# Editing a nanobody against Cas6/Cmx6

The target was the type I-MYXAN CRISPR-associated protein Cas6/Cmx6 from unclassified Betaproteobacteria.

Target sequence, possibly a single domain: MTVGAAADSEYVDLAFALTGEPLPHDHSLALWDALVQAAPALAEDDSLAVLPVRAASAGEGRLVLQRHSRLLLRLAATQVDALLALCGRQIEIAGARVSLGDAKTRPLAHHATLYAHRVAAEQDDEAAFVRQATRDLERLGMRAEFIVGKRTLTRGPQGPLAGFSLMLADLAPRQSLALQASGLGAHRRLGFGIFVGHK

Starting nanobody, numbered sequentially along the chain: QVQLVESGGGVVQPGRSLRLSCAASGFYRNVVLLGWYRQAPGKQRELVASIERLRGKTNYADSVKGRFTISRDNSKNTMYLQMNSLKPEDTAVYYCATKTLESDGVFDYWGQGTQVTVSS

Predicted complex (target, then binder):
Amino acid sequence: MTVGAAADSEYVDLAFALTGEPLPHDHSLALWDALVQAAPALAEDDSLAVLPVRAASAGEGRLVLQRHSRLLLRLAATQVDALLALCGRQIEIAGARVSLGDAKTRPLAHHATLYAHRVAAEQDDEAAFVRQATRDLERLGMRAEFIVGKRTLTRGPQGPLAGFSLMLADLAPRQSLALQASGLGAHRRLGFGIFVGHK
Amino acid sequence: QVQLVESGGGVVQPGRSLRLSCAASGFYRNVVLLGWYRQAPGKQRELVASIERLRGKTNYADSVKGRFTISRDNSKNTMYLQMNSLKPEDTAVYYCATKTLESDGVFDYWGQGTQVTVSS
């Protein structure tokens, strides 16, 4: 945890071209399992976040990968080389075969408004989650007001994981980059607590 | 869920002022945008003013710019519309409304409305 100080190294998004068969909407656990199987060193990187794959919904809980679909991993720039072994690999995510193509790094940009579509909840209760978010942000030196949105359940290794969406506004550039790098809450490898710019 | 209750409406002479209030109860923390709409008899409901809950950025209909001011007090879960230099054309039922974070671009909670009548 890089509380109170910026991470010692710059964080980036490593973007792999992604093609293949449709994925279930709730694919994060299977994706993490497939990535670790393909590159076991990933399990040792505490700084790694795995963004959920975004693609066109085909109904019935399926996502159809498009030409511009990407797998994004957020991590310290010094760890990127260890992941280049994933380039060109075929992996299986919940029975769907997908291929990882070339990778490109994308620097993080500050955004005054950040959004996470889910932040892991210690208790599946909105009031408890507000208290949790307040506490966790204060530990990061942030007293920004926030908006809590939709509750979700996501497949986890020991059963369903509850999360709430979270938006922060009026962030200073340093706060924005720090929050994107550190995230908030548990299970960043399963797509929780990962902040992106909000339109 | 958010419940909204308007107050402050009434009958006033042209050129006078009124201040409308909108009290929110329930879970206010998921509100991203607050707004005032109005509807005159036989006309479509129109946006009068809106304000972002976090940043306080405002937007006004051209017909009320310079005369009306929207504001909010997040510690009291309350939104206000200060209406100065009122004209007969401002006569309408005024509704407060909120938009929540994952709404599809429309206001999703509405008050019951409060009547404003401007007549000599």

Every structure and binding effect described here was computed rather than measured.

## Design 1: L54I and R55K

Both edits fell in CDR2, where Leu54 lay against the target's Glu145, Phe146, Ile147 and Ala169, and Arg55 against its Ala169 and Asp170. The variant was predicted to perform worse than the starting design, which remained the incumbent.

No reliable binding geometry emerged. Isoleucine branches closer to the backbone than leucine and may have fitted less well, but neither edit was tested alone.

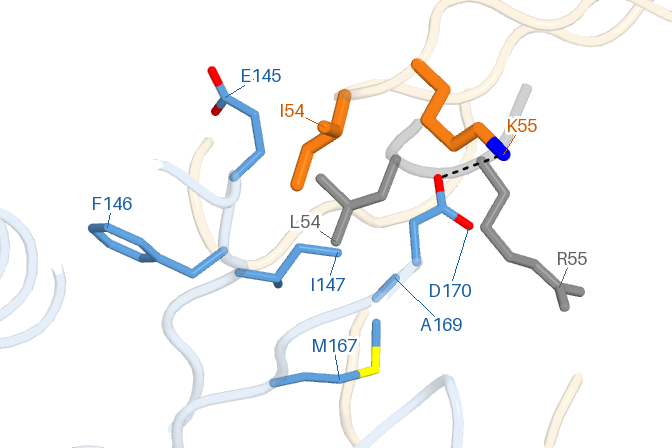
L54I and R55K near target Glu145, Phe146, Ile147, Ala169 and Asp170, with old side chains gray, new ones orange and target residues blue. These views use one predicted model apiece and draw its polar contacts as dashes; some don't hold up in repeat predictions, and the text doesn't count them.

## Design 2: N30M

Asn30, in CDR1, only grazed the target strand at Ile147, Val148 and Gly149. Predicted binding strength for N30M seemed lower than for the incumbent.

The complex could not be modelled with confidence, though the loss suggested that a long, nonpolar side chain suited this spot less than a short amide.

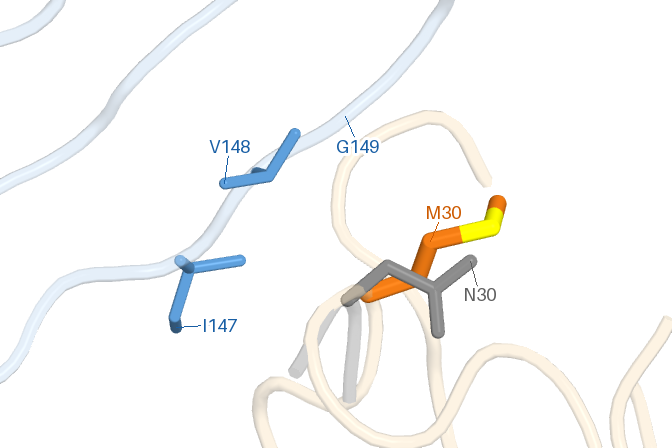
N30M beside target Ile147, Val148 and Gly149.

## Design 3: N30L and L54W

Leucine replaced the lightly touching Asn30, and tryptophan replaced Leu54 on the target patch around Phe146, Ile147 and Ala169. Computed affinity worsened sharply.

The binder's placement was again uncertain. An indole may have been too large for the patch, but the lost amide could also have contributed.

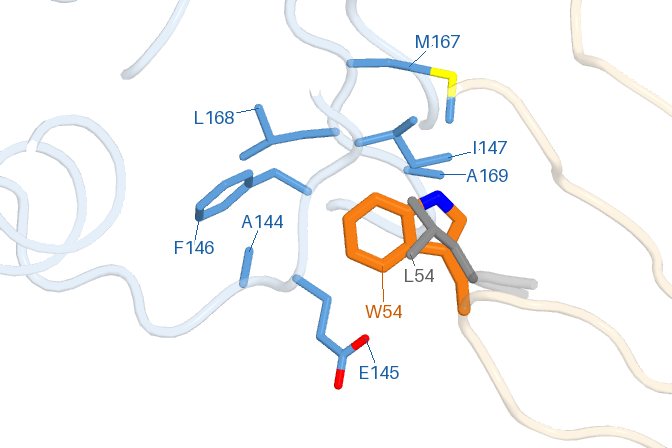
L54W among target Glu145, Phe146, Ile147, Met167 and Ala169.

## Design 4: F27R

Phe27, in CDR1, rested against Glu126 on a target helix. Relative to the incumbent, F27R was predicted to bind better, and it was carried forward.

Arg27 formed a salt bridge with Glu126 and hydrogen-bonded to the target backbone at Val148 and Gly149. An acid and exposed backbone make polar surroundings, which probably accommodated a flexible, charged side chain better than a phenyl ring.

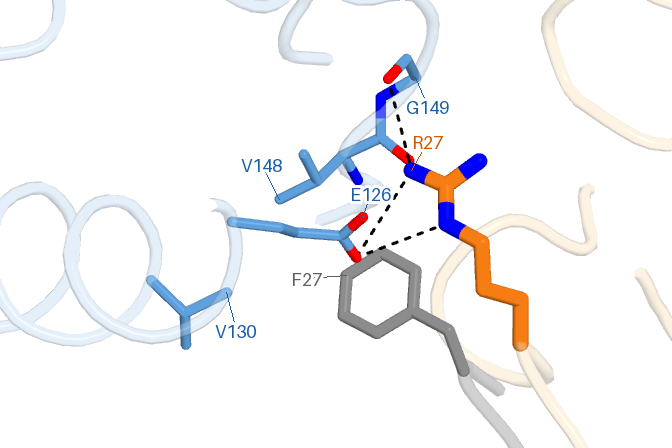
F27R with target Glu126, Val130, Val148 and Gly149.

## Design 5: N30T

In the new incumbent, Asn30 hydrogen-bonded to the backbone of target Val148. The N30T variant performed worse in the prediction.

Thr30 still touched Val148, but the hydrogen bond was gone. Polarity alone was apparently insufficient, and a need for the amide's reach and geometry would also fit the methionine and leucine results.

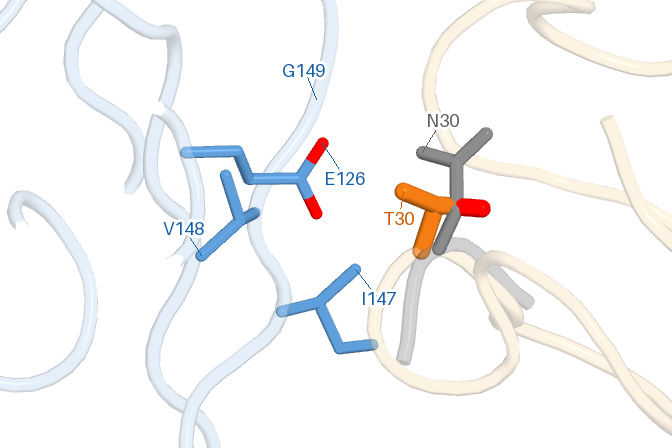
N30T near target Glu126, Ile147, Val148 and Gly149.

## Design 6: R27L and R53L

Two binder arginines became leucines: Arg27, which engaged target Glu126, Val148 and Gly149, and Arg53 in CDR2, which hydrogen-bonded to the backbone of target Phe146. Modelled binding seemed weaker than for the incumbent.

There was no trustworthy structure to inspect. Leucine side chains cannot supply those polar interactions, but the cost could not be divided between the edits.

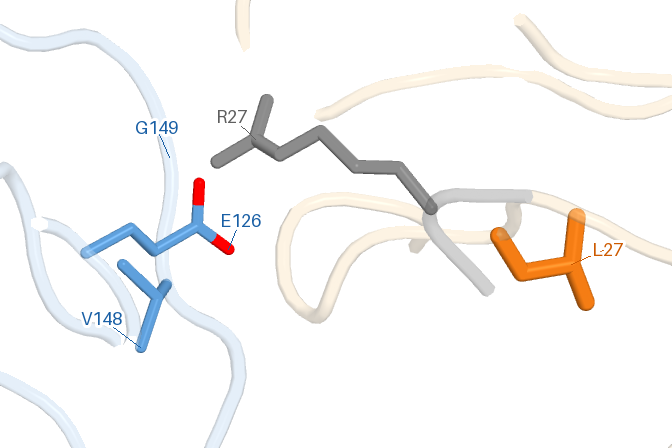
R27L laid onto the earlier design's pose, beside target Glu126, Val148 and Gly149.

## Design 7: R29I

Arg29, in CDR1, leaned on Val130 of the target helix. With R29I, predicted affinity improved greatly, and the incumbent now carried F27R and R29I.

Ile29 lay against target Val148 and made a main-chain hydrogen bond with its backbone. Elsewhere, Arg27 added packing against target Glu126, Leu54 reached target Leu168, and framework Asn74 hydrogen-bonded to target Glu145. Beta-branched residues favor an extended backbone, so isoleucine plausibly helped CDR1 pair with the target strand while covering its valine.

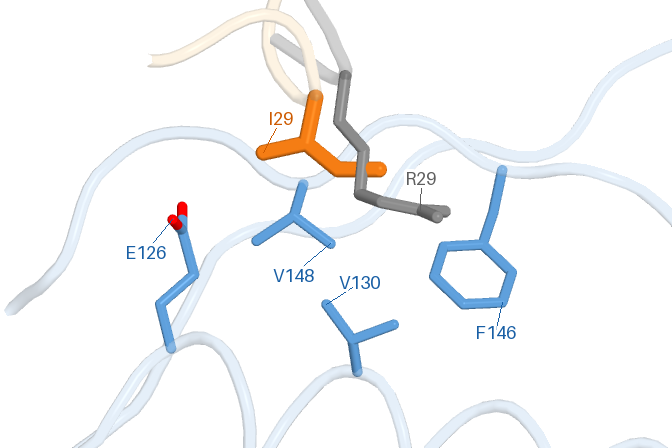
R29I with target Glu126, Val130, Phe146 and Val148.

## Design 8: E102D

Glu102, in CDR3, hydrogen-bonded to the target's Tyr115, Ser165 and Lys150 backbone, and also lay against that lysine. E102D was expected to bind about as well as the incumbent and was not adopted.

Asp102 kept the Lys150 contacts and touched target Gly149, but no longer bonded to Tyr115 or Ser165. In CDR1, Asn30 took over from Arg27 in bonding to target Val148, and Arg27 lost its packing against Glu126. These shifts may have roughly balanced.

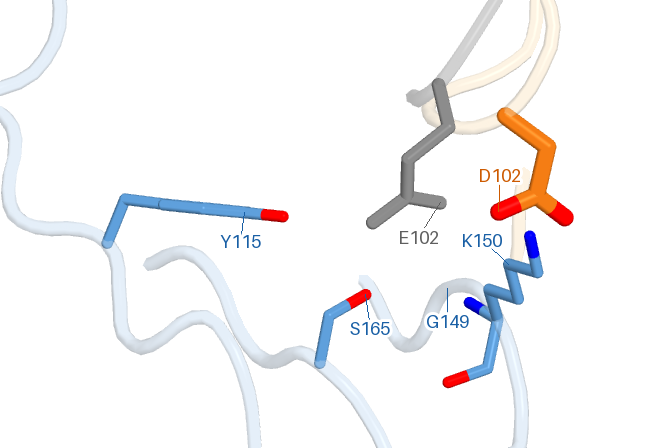
E102D among target Tyr115, Gly149, Lys150 and Ser165.

## Design 9: R27Y

Tyrosine replaced Arg27, which paired with target Glu126 and bonded to the backbone of Val148 and Gly149. The variant was predicted to perform far worse than the incumbent.

Tyr27 still touched and hydrogen-bonded to Glu126, but the backbone pairing of Ile29 disappeared, as did the contacts that Leu54 and Asn74 had gained in design 7. A rigid ring here probably disturbed the seating of the wider interface.

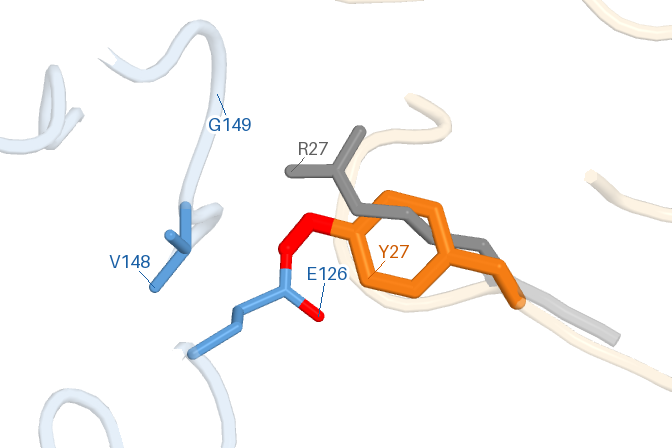
R27Y beside target Glu126, Val148 and Gly149.

## Design 10: E102Y

This edit put tyrosine in place of the CDR3 acid that bonded to target Tyr115, Ser165 and Lys150. Computed binding strength seemed much lower than for the incumbent.

The binder could not be placed reliably. A site lined with hydrogen-bond donors likely suited a compact carboxylate much better than a bulky, neutral phenol.

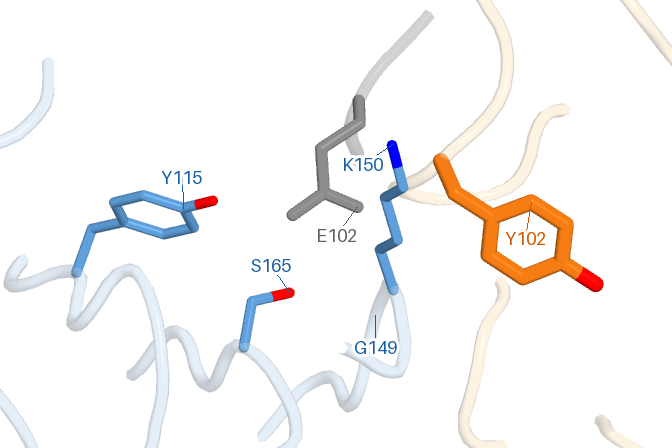
E102Y with target Tyr115, Gly149, Lys150 and Ser165.

## Design 11: V32D and E102D

Val32, in CDR1, contacted target Ile147 and Met167, while Glu102 held the polar site around target Tyr115. With both changed to aspartate, predicted affinity improved, and both edits joined the incumbent.

Asp32 touched only Ile147, and this time Asp102 kept all the glutamate's contacts. Asn30 gained hydrogen bonds to target Glu126 and the Val148 backbone, while Arg27 released the target backbone and Arg55 left target Asp170. Since E102D alone had been neutral, the gain probably came from V32D or the combination. Asp32's own contacts did not explain it, though a resettling of CDR1 might.

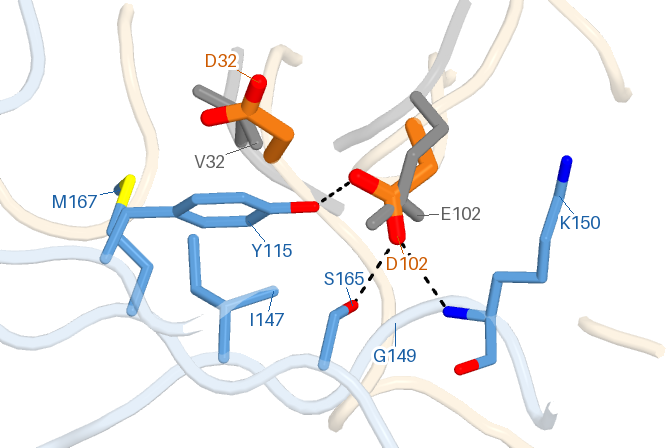
V32D and E102D with target Tyr115, Ile147, Lys150, Ser165 and Met167.

## Design 12: I29L and V31Y

Ile29 now covered target Phe146 and Val148 and paired with the latter's backbone, whereas its CDR1 neighbor Val31 merely brushed target Ile147. Relative to the incumbent, the variant was predicted to bind far worse.

Leu29 made no lasting contact, and Tyr31 stayed peripheral. The Arg27 salt bridge and Asn30 hydrogen bonds also vanished. This fitted a role for beta branching at position 29, although the added bulk at 31 could equally have displaced the loop.

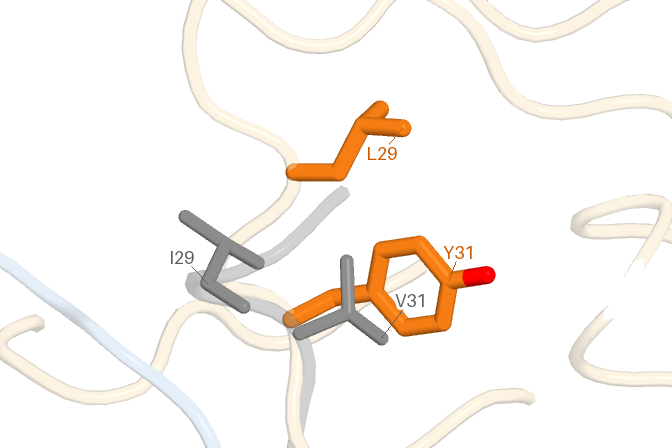
I29L and V31Y, with the old binder laid onto the new pose and no target residue close enough to draw.

## Design 13: R27A and R55A

Alanines replaced Arg27, the partner of target Glu126, and Arg55, which touched target Ala169 and bonded to the backbone of target Lys199. In the prediction, the variant performed on par with the incumbent, which stayed.

Ala27 had no persistent contact and Ala55 only skimmed the surface, while Leu54 gained packing with target Met167 and Asp102 with target Tyr115. Both arginines thus looked dispensable in this background, and F27R may have helped partly by removing the ring.

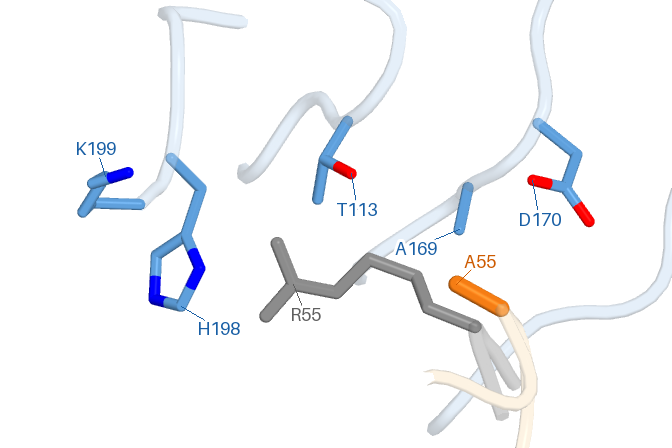
R55A near target Thr113, Ala169, Asp170, His198 and Lys199.

## Design 14: I29G and L54R

These edits changed Ile29, on target Phe146 and Val148, and Leu54, on the adjoining patch around Ile147 and Ala169. Expected binding strength fell far below the incumbent's.

No dependable complex was obtained. Glycine probably loosened CDR1 while removing its packing, and arginine brought charge and length to a largely nonpolar patch. Either could have been responsible.

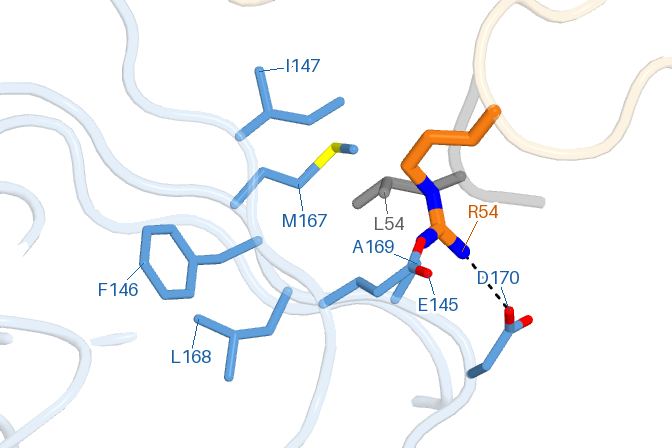
L54R among target Glu145, Phe146, Ile147, Met167, Ala169 and Asp170.

## Design 15: R55T

Arg55, in contact with target Ala169 and Lys199, was edited alone to threonine. Modelled affinity was maintained, and the incumbent was kept.

Thr55 settled against target Asp170. Arg27 regained its bond to the target's Gly149 backbone and Leu54 touched Met167, while Asn30 lost its bond to Glu126. As with alanine, the result suggested a tolerant position.

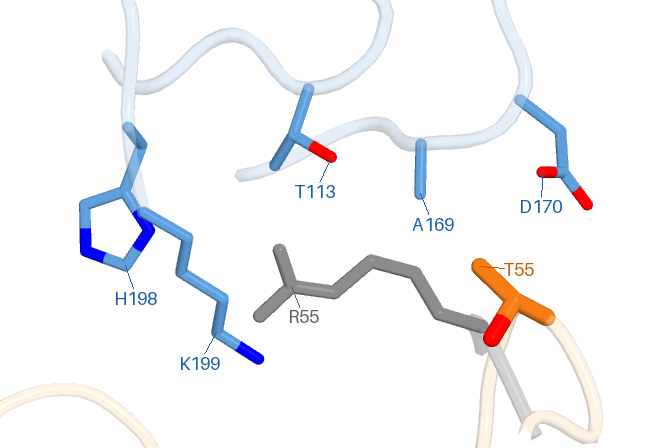
R55T near target Thr113, Ala169, Asp170, His198 and Lys199.

## Design 16: D102G

Glycine replaced Asp102, which bonded to target Tyr115, Ser165 and the Lys150 backbone. Relative to the incumbent, D102G was predicted to bind much worse.

Gly102 held no stable contact, and new packing between Leu54 and target Met167 did not compensate. Together with E102Y, this pointed to the carboxylate as an anchor for CDR3.

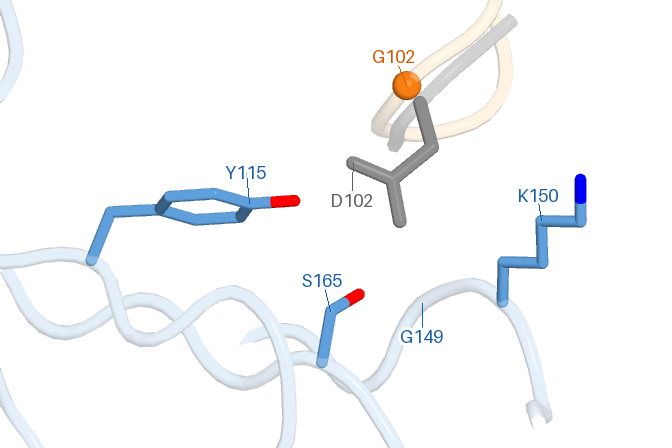
D102G with target Tyr115, Gly149, Lys150 and Ser165.

## What this target wants from a binder

The best overall was design 11, carrying F27R, R29I, V32D and E102D. It was predicted to bind far better than the start, with a confidently modelled interface.

Final sequence: QVQLVESGGGVVQPGRSLRLSCAASGRYINVDLLGWYRQAPGKQRELVASIERLRGKTNYADSVKGRFTISRDNSKNTMYLQMNSLKPEDTAVYYCATKTLDSDGVFDYWGQGTQVTVSS

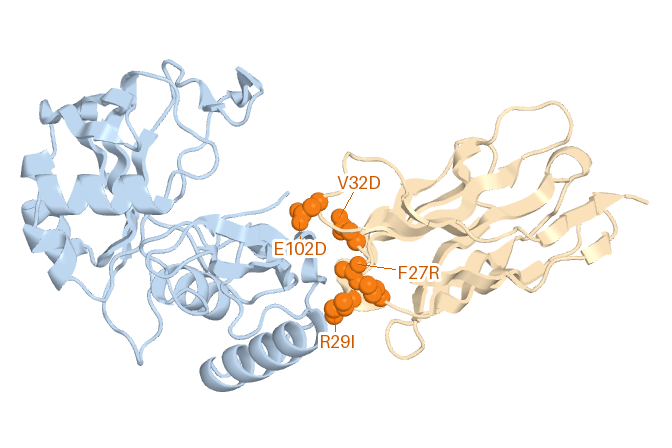
The final complex, with the target pale blue, the binder pale orange and side chains that differ from the start as orange spheres.

The predictions favored a binder that laid CDR1 along the target strand around Val148, with beta-branched Ile29 for packing and backbone pairing, and Asn30 for hydrogen bonding. They also favored an acid of either length at binder position 102, facing target Tyr115, Ser165 and Lys150, and Asp32 at least alongside Asp102. The binder's Leu54 and Leu101 covered the nonpolar surface around target Ile147, although Leu54 was only edited in pairs and Leu101 never was.

Binder position 55 tolerated small residues, and position 27 accepted arginine or, in the final background with R55A, alanine. The predictions argued against aromatic rings at 27, methionine or threonine at 30, and loss of the acid at 102. Every paired edit that replaced Ile29 or Leu54 also fared worse, so they favored leaving those hydrophobic side chains in place.